Fitting an antibody Fv to a bacterial KTSC domain

A protein surface that mixes aromatic rings, charged side chains and exposed backbone sets a binder competing tasks. Nonpolar groups gain from being covered, while polar groups give up water at a cost unless they find a new partner. The target here, a bacterial KTSC domain-containing protein, presents such a mixture.

Target sequence: MKRRPVSSSSLASVGYDEPTSTLEIEFTSGSVYQYFDVPAEVYSDLMSASCLGRFFSRRVRGRYRYLPL

Starting antibody Fv: VH: EVQLLESGGGVVQPGGSLRLSCAASGFTIYDYTMNWVRQAPGRGLEWVSAIIALSDITYYADSVKGRFTISRDNSKNTLYLQMNSLRAEDTAVYYCAKGGDEHGGRSGEHYLDYWGQGTLVTVSS VL: DIVMTQSPLSLPVTPGEPASISCRSSQSLQVKQGINFLDWYLQKPGQSPQLLIYLASKRYSGVPDRFSGSGSGTDFTLKISRVEAEDVGVYYCMQHRKFTYTFGQGTRLEIK

The predicted pose of the binder on its target:
Amino acid sequence: MKRRPVSSSSLASVGYDEPTSTLEIEFTSGSVYQYFDVPAEVYSDLMSASCLGRFFSRRVRGRYRYLPL
Amino acid sequence: EVQLLESGGGVVQPGGSLRLSCAASGFTIYDYTMNWVRQAPGRGLEWVSAIIALSDITYYADSVKGRFTISRDNSKNTLYLQMNSLRAEDTAVYYCAKGGDEHGGRSGEHYLDYWGQGTLVTVSS
Amino acid sequence: DIVMTQSPLSLPVTPGEPASISCRSSQSLQVKQGINFLDWYLQKPGQSPQLLIYLASKRYSGVPDRFSGSGSGTDFTLKISRVEAEDVGVYYCMQHRKFTYTFGQGTRLEIK
Repeated sequence: MKRRPVSSSSLASVGYDEPTSTLEIEFTSGSVYQYFDVPAEVYSDLMSASCLGRFFSRRVRGRYRYLPL
Repeated sequence: EVQLLESGGGVVQPGGSLRLSCAASGFTIYDYTMNWVRQAPGRGLEWVSAIIALSDITYYADSVKGRFTISRDNSKNTLYLQMNSLRAEDTAVYYCAKGGDEHGGRSGEHYLDYWGQGTLVTVSS
Repeated sequence: DIVMTQSPLSLPVTPGEPASISCRSSQSLQVKQGINFLDWYLQKPGQSPQLLIYLASKRYSGVPDRFSGSGSGTDFTLKISRVEAEDVGVYYCMQHRKFTYTFGQGTRLEIK
């Protein structure tokens, strides 16, 4: 999945595939995860957030089924 | 070595409360999704609850939602299940189970790779 | 909730013979990347459950190679190429595609 680099202390890049509702996040640690059944509005809000790391912790972490890559 | 040791089971009246504990060693429980799974006598496995790795996010089976609370104490490396308003159908062996290892494949914290020995909860009048 | 249905529920087997257990889900367990969120567990008599197969087809560490998993989407199979006495117990499939996680009702494998 294509990812955009982001400015965050914990997230390195973020991608989204709307047909599958799949959010992909690369962390600054080098880990990459896919999050499933993520609404497009959650992706849009993440990319518009003033602090992507806090948004991730509050709106994404633990709320969607995920796998490491 | 990873070990999980459940305790706190016993006999309780309907409507009563119990708190189960699961002492973990060989890993840091905060880093993994932790689960409670139960098995009524002579019956199959039923997933009960989970607390998600690196967060305070929790999930519950519909059969226990509103009555059971999963939590952990990271300083004691211990998982808890607070069970309130107990019913006869809650009678079971309760297992704690560790979510998977990041090195163990693509399912990370979700397959249940280590299980405790279980603790018996009996709800009877 | 995703309903998991196993068959058969009871499986008597002669030692050395193959065994096959089916698991069907009420919803697809597969994502676009081809990954299926289905595990297989064994509970031997008097023991806690143990993981055998994860992601439909991957053997967990220490599991003998006579155990194999296959299937995708809604239909999954656990196979034992040659049943041994130590394989006696109840086999469960479990989905973790979506909370709430759910188990199949179990298949009791016995030596006849």

All structures are computed, and each change in binding is a structure prediction model's assessment of the interface rather than a measurement. Numbering is sequential along each chain. Every design is made from the best one so far, called the parent. The first parent is the starting Fv, which the model cannot place reliably on the target.

1. The first design swaps R to E at position 106 of VH, reversing a charge in CDR-H3. With the parent unplaced, the arginine has no assignable contacts. The design ranks worse. It also lacks a dependable pose, so no contact explains the decline, and the swap is dropped.

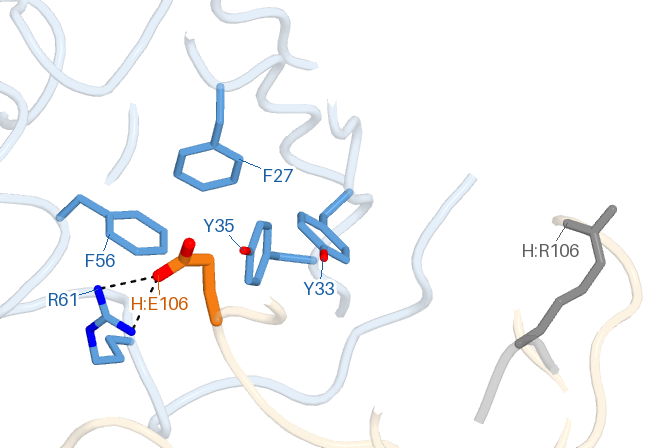
The swap of R to E at VH position 106, with the old side chain gray, the new one orange, and target residues including Y33, Y35 and R61 blue. Each close-up shows one of several predicted models, with close polar atoms joined by dashes; the discussion ignores those that don't recur across predictions.

2. Three swaps come together: S to D at position 55 and E to D at position 109 of VH, and F to E at position 37 of VL. None of the old residues has a known partner. Predicted binding is weaker. The Fv gains negative charge and loses an aromatic ring, but its placement remains uncertain and the cause cannot be traced.

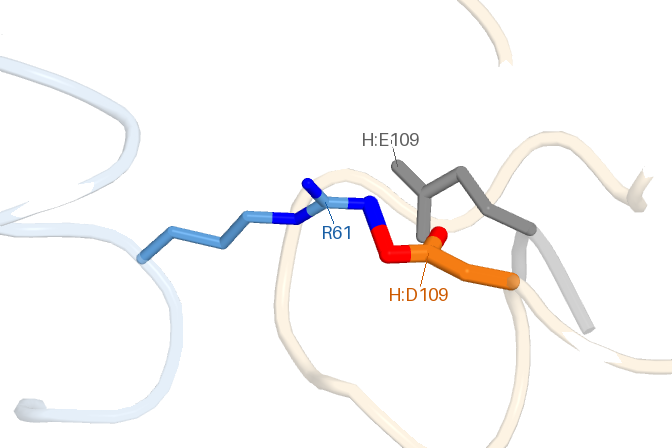
E to D at VH position 109, shown with target R61.

3. This design swaps S to P at position 107 of VH and Q to K at position 33 of VL, again at sites without defined contacts. It scores below the parent. Proline restricts the backbone of CDR-H3 and lysine adds charge to CDR-L1, but no settled complex emerges to show which matters. The starting Fv remains the parent.

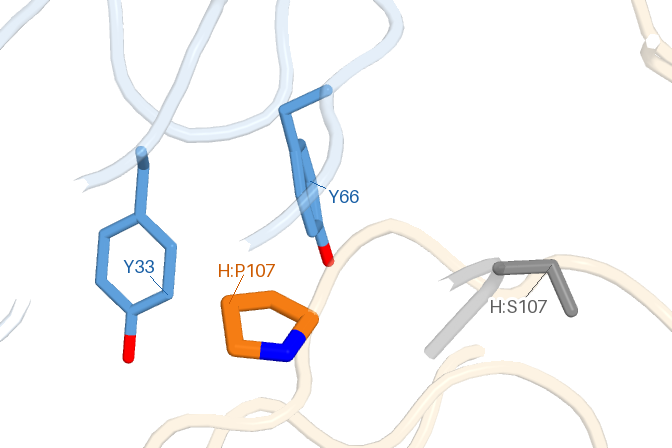
S to P at VH position 107, shown with target Y33 and Y66.

4. Two swaps each introduce a hydroxyl into VL: V to T at position 31 in CDR-L1 and F to Y at position 99 in CDR-L3. Neither old residue has an established contact. The design ranks far better and becomes the parent. The Fv now takes a definite pose, with VL T31 against target F36. VL Y99 lies along target G62, R63, Y64 and R65 and hydrogen bonds to the backbone of Y64. A ring that both covers a loop and bonds to its backbone plausibly fixes the orientation, although the two swaps cannot be credited separately.

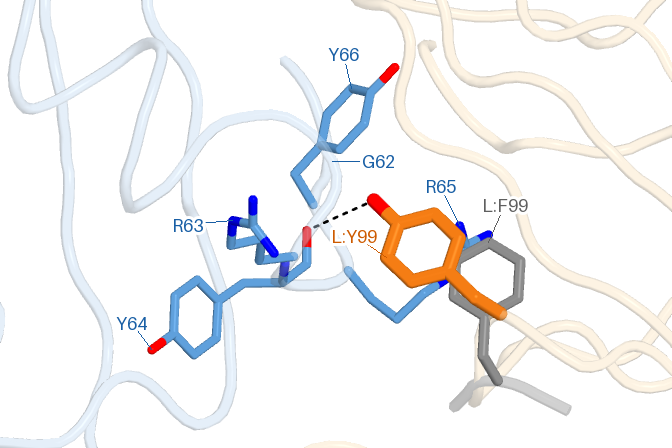
F to Y at VL position 99, beside the target segment from G62 to Y66.

5. VH takes three swaps: I to T at position 52, I to A at position 57 and G to L at position 108. Both CDR-H2 isoleucines rest on target G62, with I57 also reaching R63, while the CDR-H3 glycine grazes target Y66 and P68. Predicted binding is far weaker, and the parent stands. The model can no longer place the Fv with confidence. The smaller side chains may leave the target loop uncovered, or leucine may crowd a place that suits glycine.

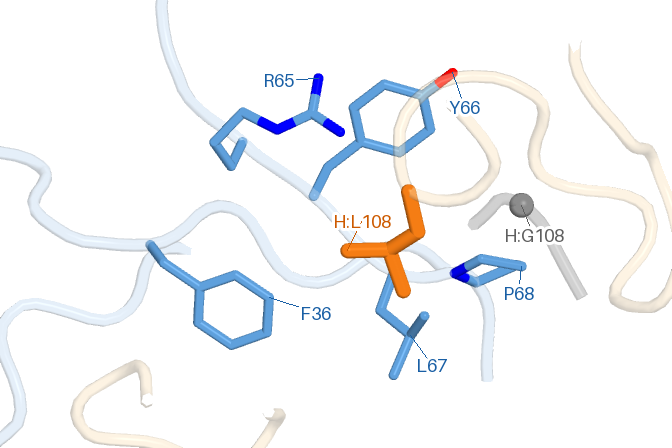
G to L at VH position 108, shown with target F36 and R65 through P68.

6. In CDR-H3 of VH, the swaps are G to A at position 105 and H to G at position 110. The glycine brushes target Y33, and the histidine both packs against and hydrogen bonds to target R65 and Y66. The pair is expected to reduce affinity and is not kept. VH A105 lightly meets Y33 and P68, while VH G110 retains only a faint contact with R65. VL Y99 also loses its backbone bond and its packing on target G62 and R63, which suggests that the histidine helps support neighboring contacts.

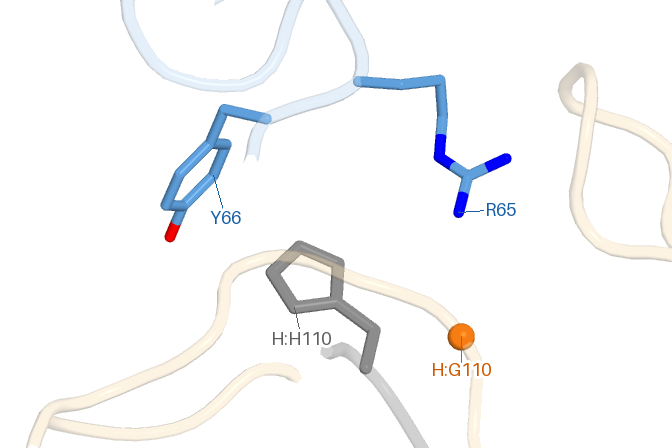
H to G at VH position 110, beside target R65 and Y66.

7. This design combines G to P at position 99 of VH with Q to A at position 33 of VL. The glycine has no lasting target contact, whereas the glutamine hydrogen bonds to target T20 and T22 and lies against T20 and F36. The design scores above the parent and replaces it. VL A33 keeps only the F36 contact, and VH P99 stays off the target. Elsewhere, VL I35 gains packing on F36, VL F37 reaches target L67, and VH H110 bonds to the backbone of target Y66. Alanine may let CDR-L1 settle closer, or proline may shape CDR-H3 from its base.

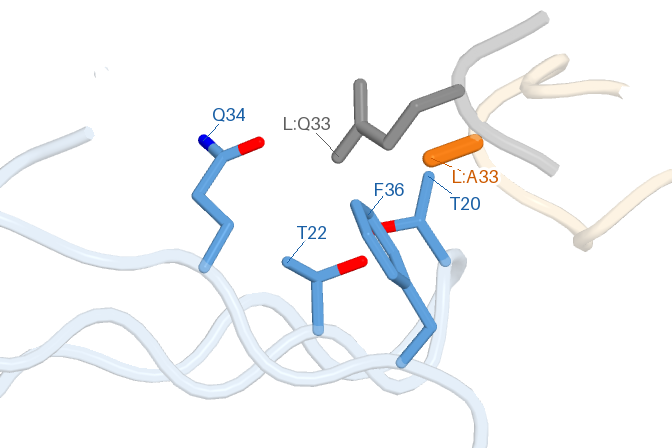
Q to A at VL position 33, among target T20, T22, Q34 and F36.

8. VL receives I to K at position 35 and L to F at position 55. Both old side chains lean on target L67, and the isoleucine also meets F36. The design ranks far worse and is discarded. No reliable pose survives. A charged lysine is probably a poor match for this nonpolar patch, though the bulkier phenylalanine could also disturb the fit.

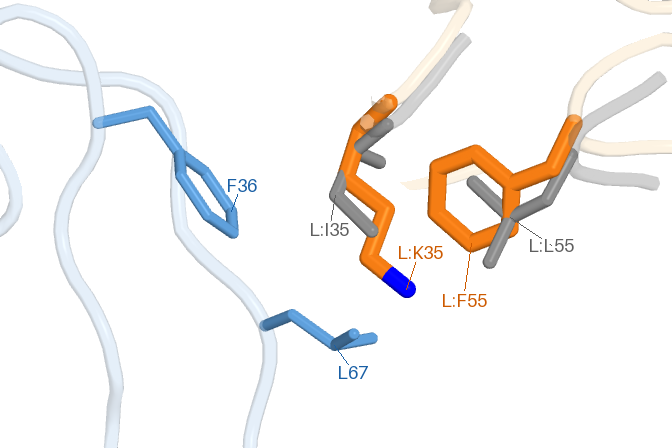
I to K at VL position 35 and L to F at VL position 55, with target F36 and L67.

9. The swaps are H to E at position 103 and E to D at position 109 of VH, with Y to F at position 99 of VL. The histidine has no steady partner, and the glutamate skims target R65 and Y66. The tyrosine covers target G62 through R65 and bonds to the Y64 backbone. Predicted binding weakens, so the parent is retained. VH E103 just reaches target P68 and VH D109 just reaches Y66, while VL F99 has no stable hold. Other residues lose packing on target R65, Y66 and L67 but gain it on Y33 and D37. The missing tyrosine hydroxyl is a likely cause, though it is not tested alone.

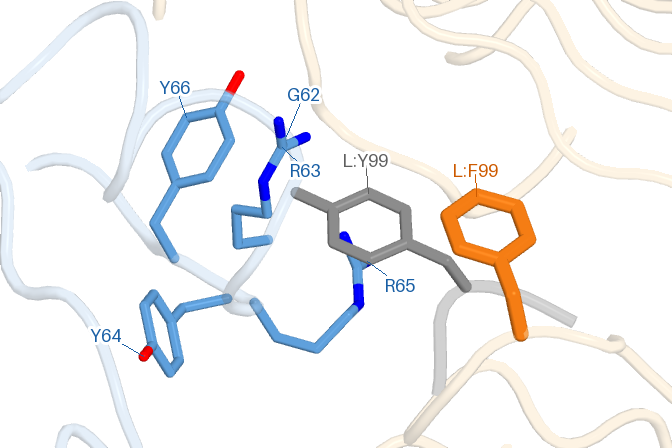
Y to F at VL position 99, beside target G62 through Y66.

10. In VL, K to A at position 32 accompanies H to N at position 96. The lysine rests on target T20, and the histidine hydrogen bonds to target R65 through both backbone and side chain. The design ranks about level with the parent, which stays. VL A32 keeps the T20 contact and adds a backbone bond to target D37, against which VL T31 now packs. VL N96 keeps only the backbone bond to R65. The gains and the loss may simply offset each other.

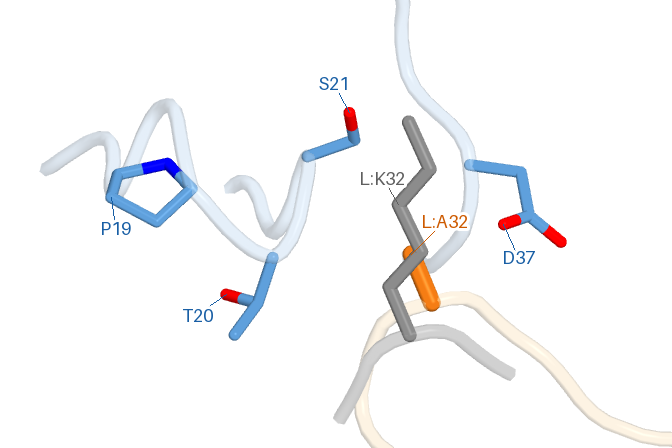
K to A at VL position 32, near target P19, T20, S21 and D37.

11. This design swaps L to V at position 54 of VH and Y to R at position 99 of VL. The leucine packs against target R61, and the tyrosine holds the adjoining stretch, G62 through R65. The changes are expected to reduce affinity greatly and are dropped. VH V54 still meets R61, and VH E109 gains a backbone bond to R65. VL R99, however, gives up the tyrosine's contacts and brings a positive charge close to target R65. That loss and the repulsion probably outweigh the change to valine.

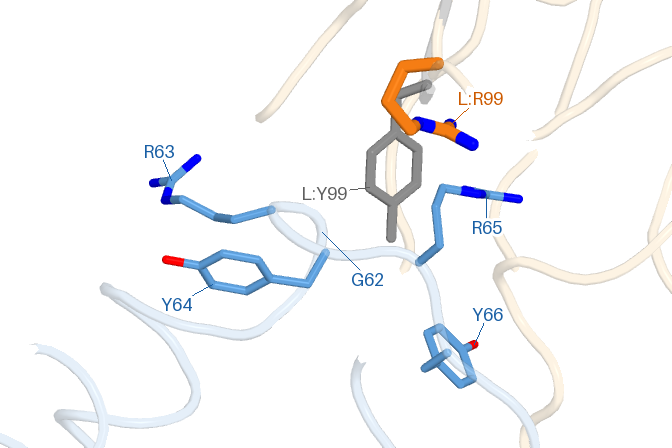
Y to R at VL position 99, with target G62 through Y66.

12. A single swap, E to F at position 102 of VH, replaces a CDR-H3 residue in glancing contact with target Y33 and Y66. Predicted binding is stronger, and the design becomes the parent. VH F102 packs against target P68. Here the gain belongs to one swap. Aromatic faces pair well with proline rings, and phenylalanine is easier to withdraw from water than glutamate, which together offer a likely reason.

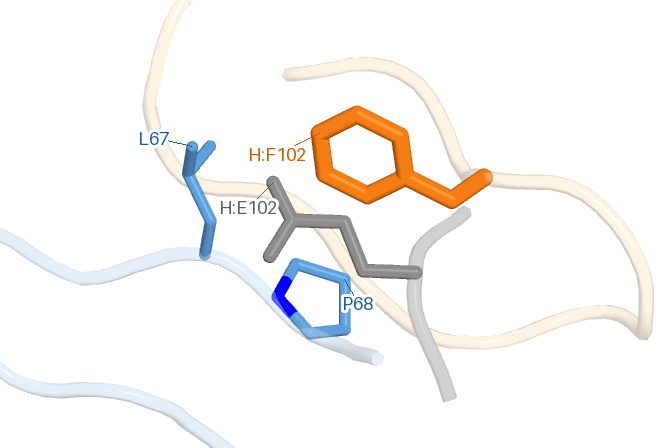
E to F at VH position 102, beside target L67 and P68.

13. Two swaps fall in CDR-L1 of VL: K to N at position 32 and F to Q at position 37. The lysine touches target T20, hydrogen bonds to S21 and makes a backbone bond to D37. The phenylalanine lies against target F36 and R65. The design scores far below the parent and is set aside. Its placement on the target becomes uncertain. Since alanine is tolerated at VL position 32 in design 10, loss of the ring is the likelier cause, although asparagine may carry its own cost.

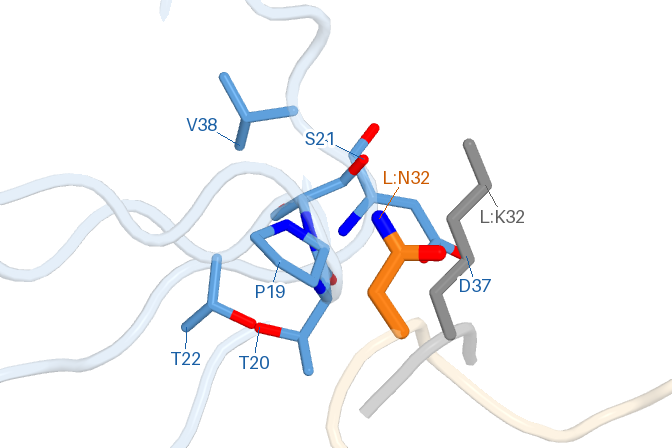
K to N at VL position 32, shown with target P19 through T22, D37 and V38.

14. The design pairs E to V at position 109 of VH with A to S at position 33 of VL. The glutamate makes a backbone bond to target R65 and rests on Y66, while the alanine sits against target F36. Predicted binding is much weaker, and neither swap is kept. VH V109 shifts to target L67 and P68, and VL S33 to T20. VH R106 gains a backbone bond to target Y33, but VL K32 and H96 lose theirs to D37 and R65, and VL Y99 leaves G62. Either swap may nudge the loops out of register.

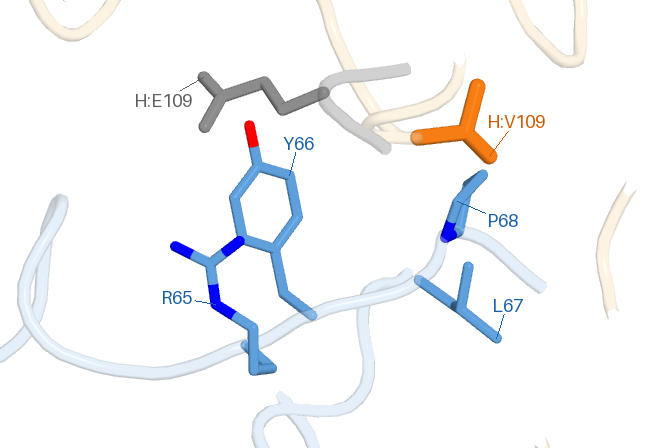
E to V at VH position 109, alongside target R65 through P68.

15. Here E to D at position 109 of VH joins two VL swaps, H to S at position 96 and R to Y at position 97. The glutamate and histidine both hydrogen bond to target R65, the glutamate also meets Y66, and the arginine forms a salt bridge with target D37. The combination is expected to enhance affinity and is carried forward. VH D109 keeps the glutamate's contacts and adds a salt bridge to R65. VL S96 retains the backbone bond to R65, and VL Y97 hydrogen bonds to D37. VH F102 extends onto target L67, while VH H110 releases Y66. The new ion pair may drive the gain, but the same aspartate appears in designs 2 and 9, which rank worse. It may need the room that serine leaves around R65.

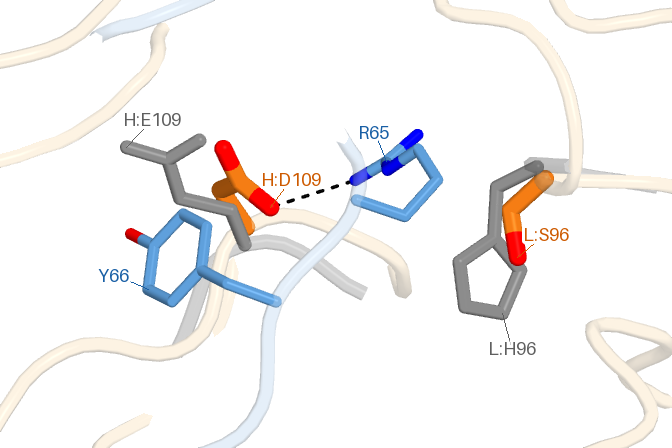
E to D at VH position 109 and H to S at VL position 96, with target R65 and Y66.

16. The swaps are R to L at position 106 of VH and L to K at position 55 of VL. The arginine bonds to the backbone of target V32 and L69 and lies against Y33 and P68, while the leucine meets target L67. The design ranks worse, leaving the parent in place. VL K55 still packs against L67, but VH L106 has no persistent contact. Leucine cannot replace arginine's hydrogen bonds, which probably explains the decline, though a charge beside L67 may contribute.

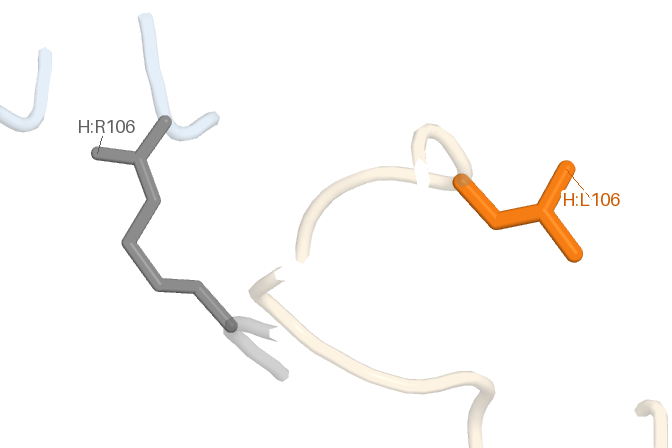
R to L at VH position 106, with no target residue near enough to be drawn.

Design 15 is the best overall, ranking far better than the starting Fv and having a confidently predicted interface. It carries the swaps of designs 4, 7, 12 and 15, which give VH P99, F102 and D109 and VL T31, A33, S96, Y97 and Y99.

Final sequence: VH: EVQLLESGGGVVQPGGSLRLSCAASGFTIYDYTMNWVRQAPGRGLEWVSAIIALSDITYYADSVKGRFTISRDNSKNTLYLQMNSLRAEDTAVYYCAKPGDFHGGRSGDHYLDYWGQGTLVTVSS VL: DIVMTQSPLSLPVTPGEPASISCRSSQSLQTKAGINFLDWYLQKPGQSPQLLIYLASKRYSGVPDRFSGSGSGTDFTLKISRVEAEDVGVYYCMQSYKYTYTFGQGTRLEIK

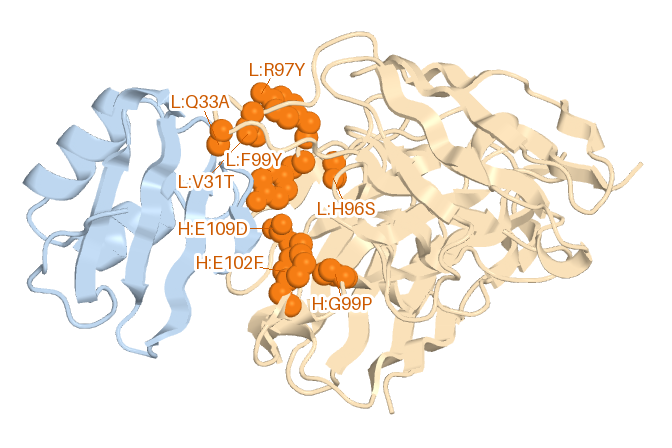
The whole final complex, with the target pale blue, the binder pale orange and the side chains that differ from the start as orange spheres.

The predictions favor a binder that meets the target's basic loop, R61 through R65, with both packing and polar partners. Tyrosine at VL 99 covers the loop and bonds to its backbone, and aliphatic side chains at VH 52, 54 and 57 cover its first residues. Target R65 is held by aspartate at VH 109, tyrosine at VL 101 and the backbone of serine at VL 96.

Over target F36, L67 and P68, the predictions favor nonpolar side chains: alanine at VL 33, aliphatic residues at VL 35 and 55, and phenylalanine at VL 37 and VH 102. Arginine at VH 106 suits the exposed backbone nearby. They disfavor positive charge at VL 99, loss of that position's hydroxyl, valine at VH 109, and charged or polar replacements over the nonpolar patch. Among the gains, only VH F102 is isolated by a single swap, so the other preferences remain inferences from combined changes.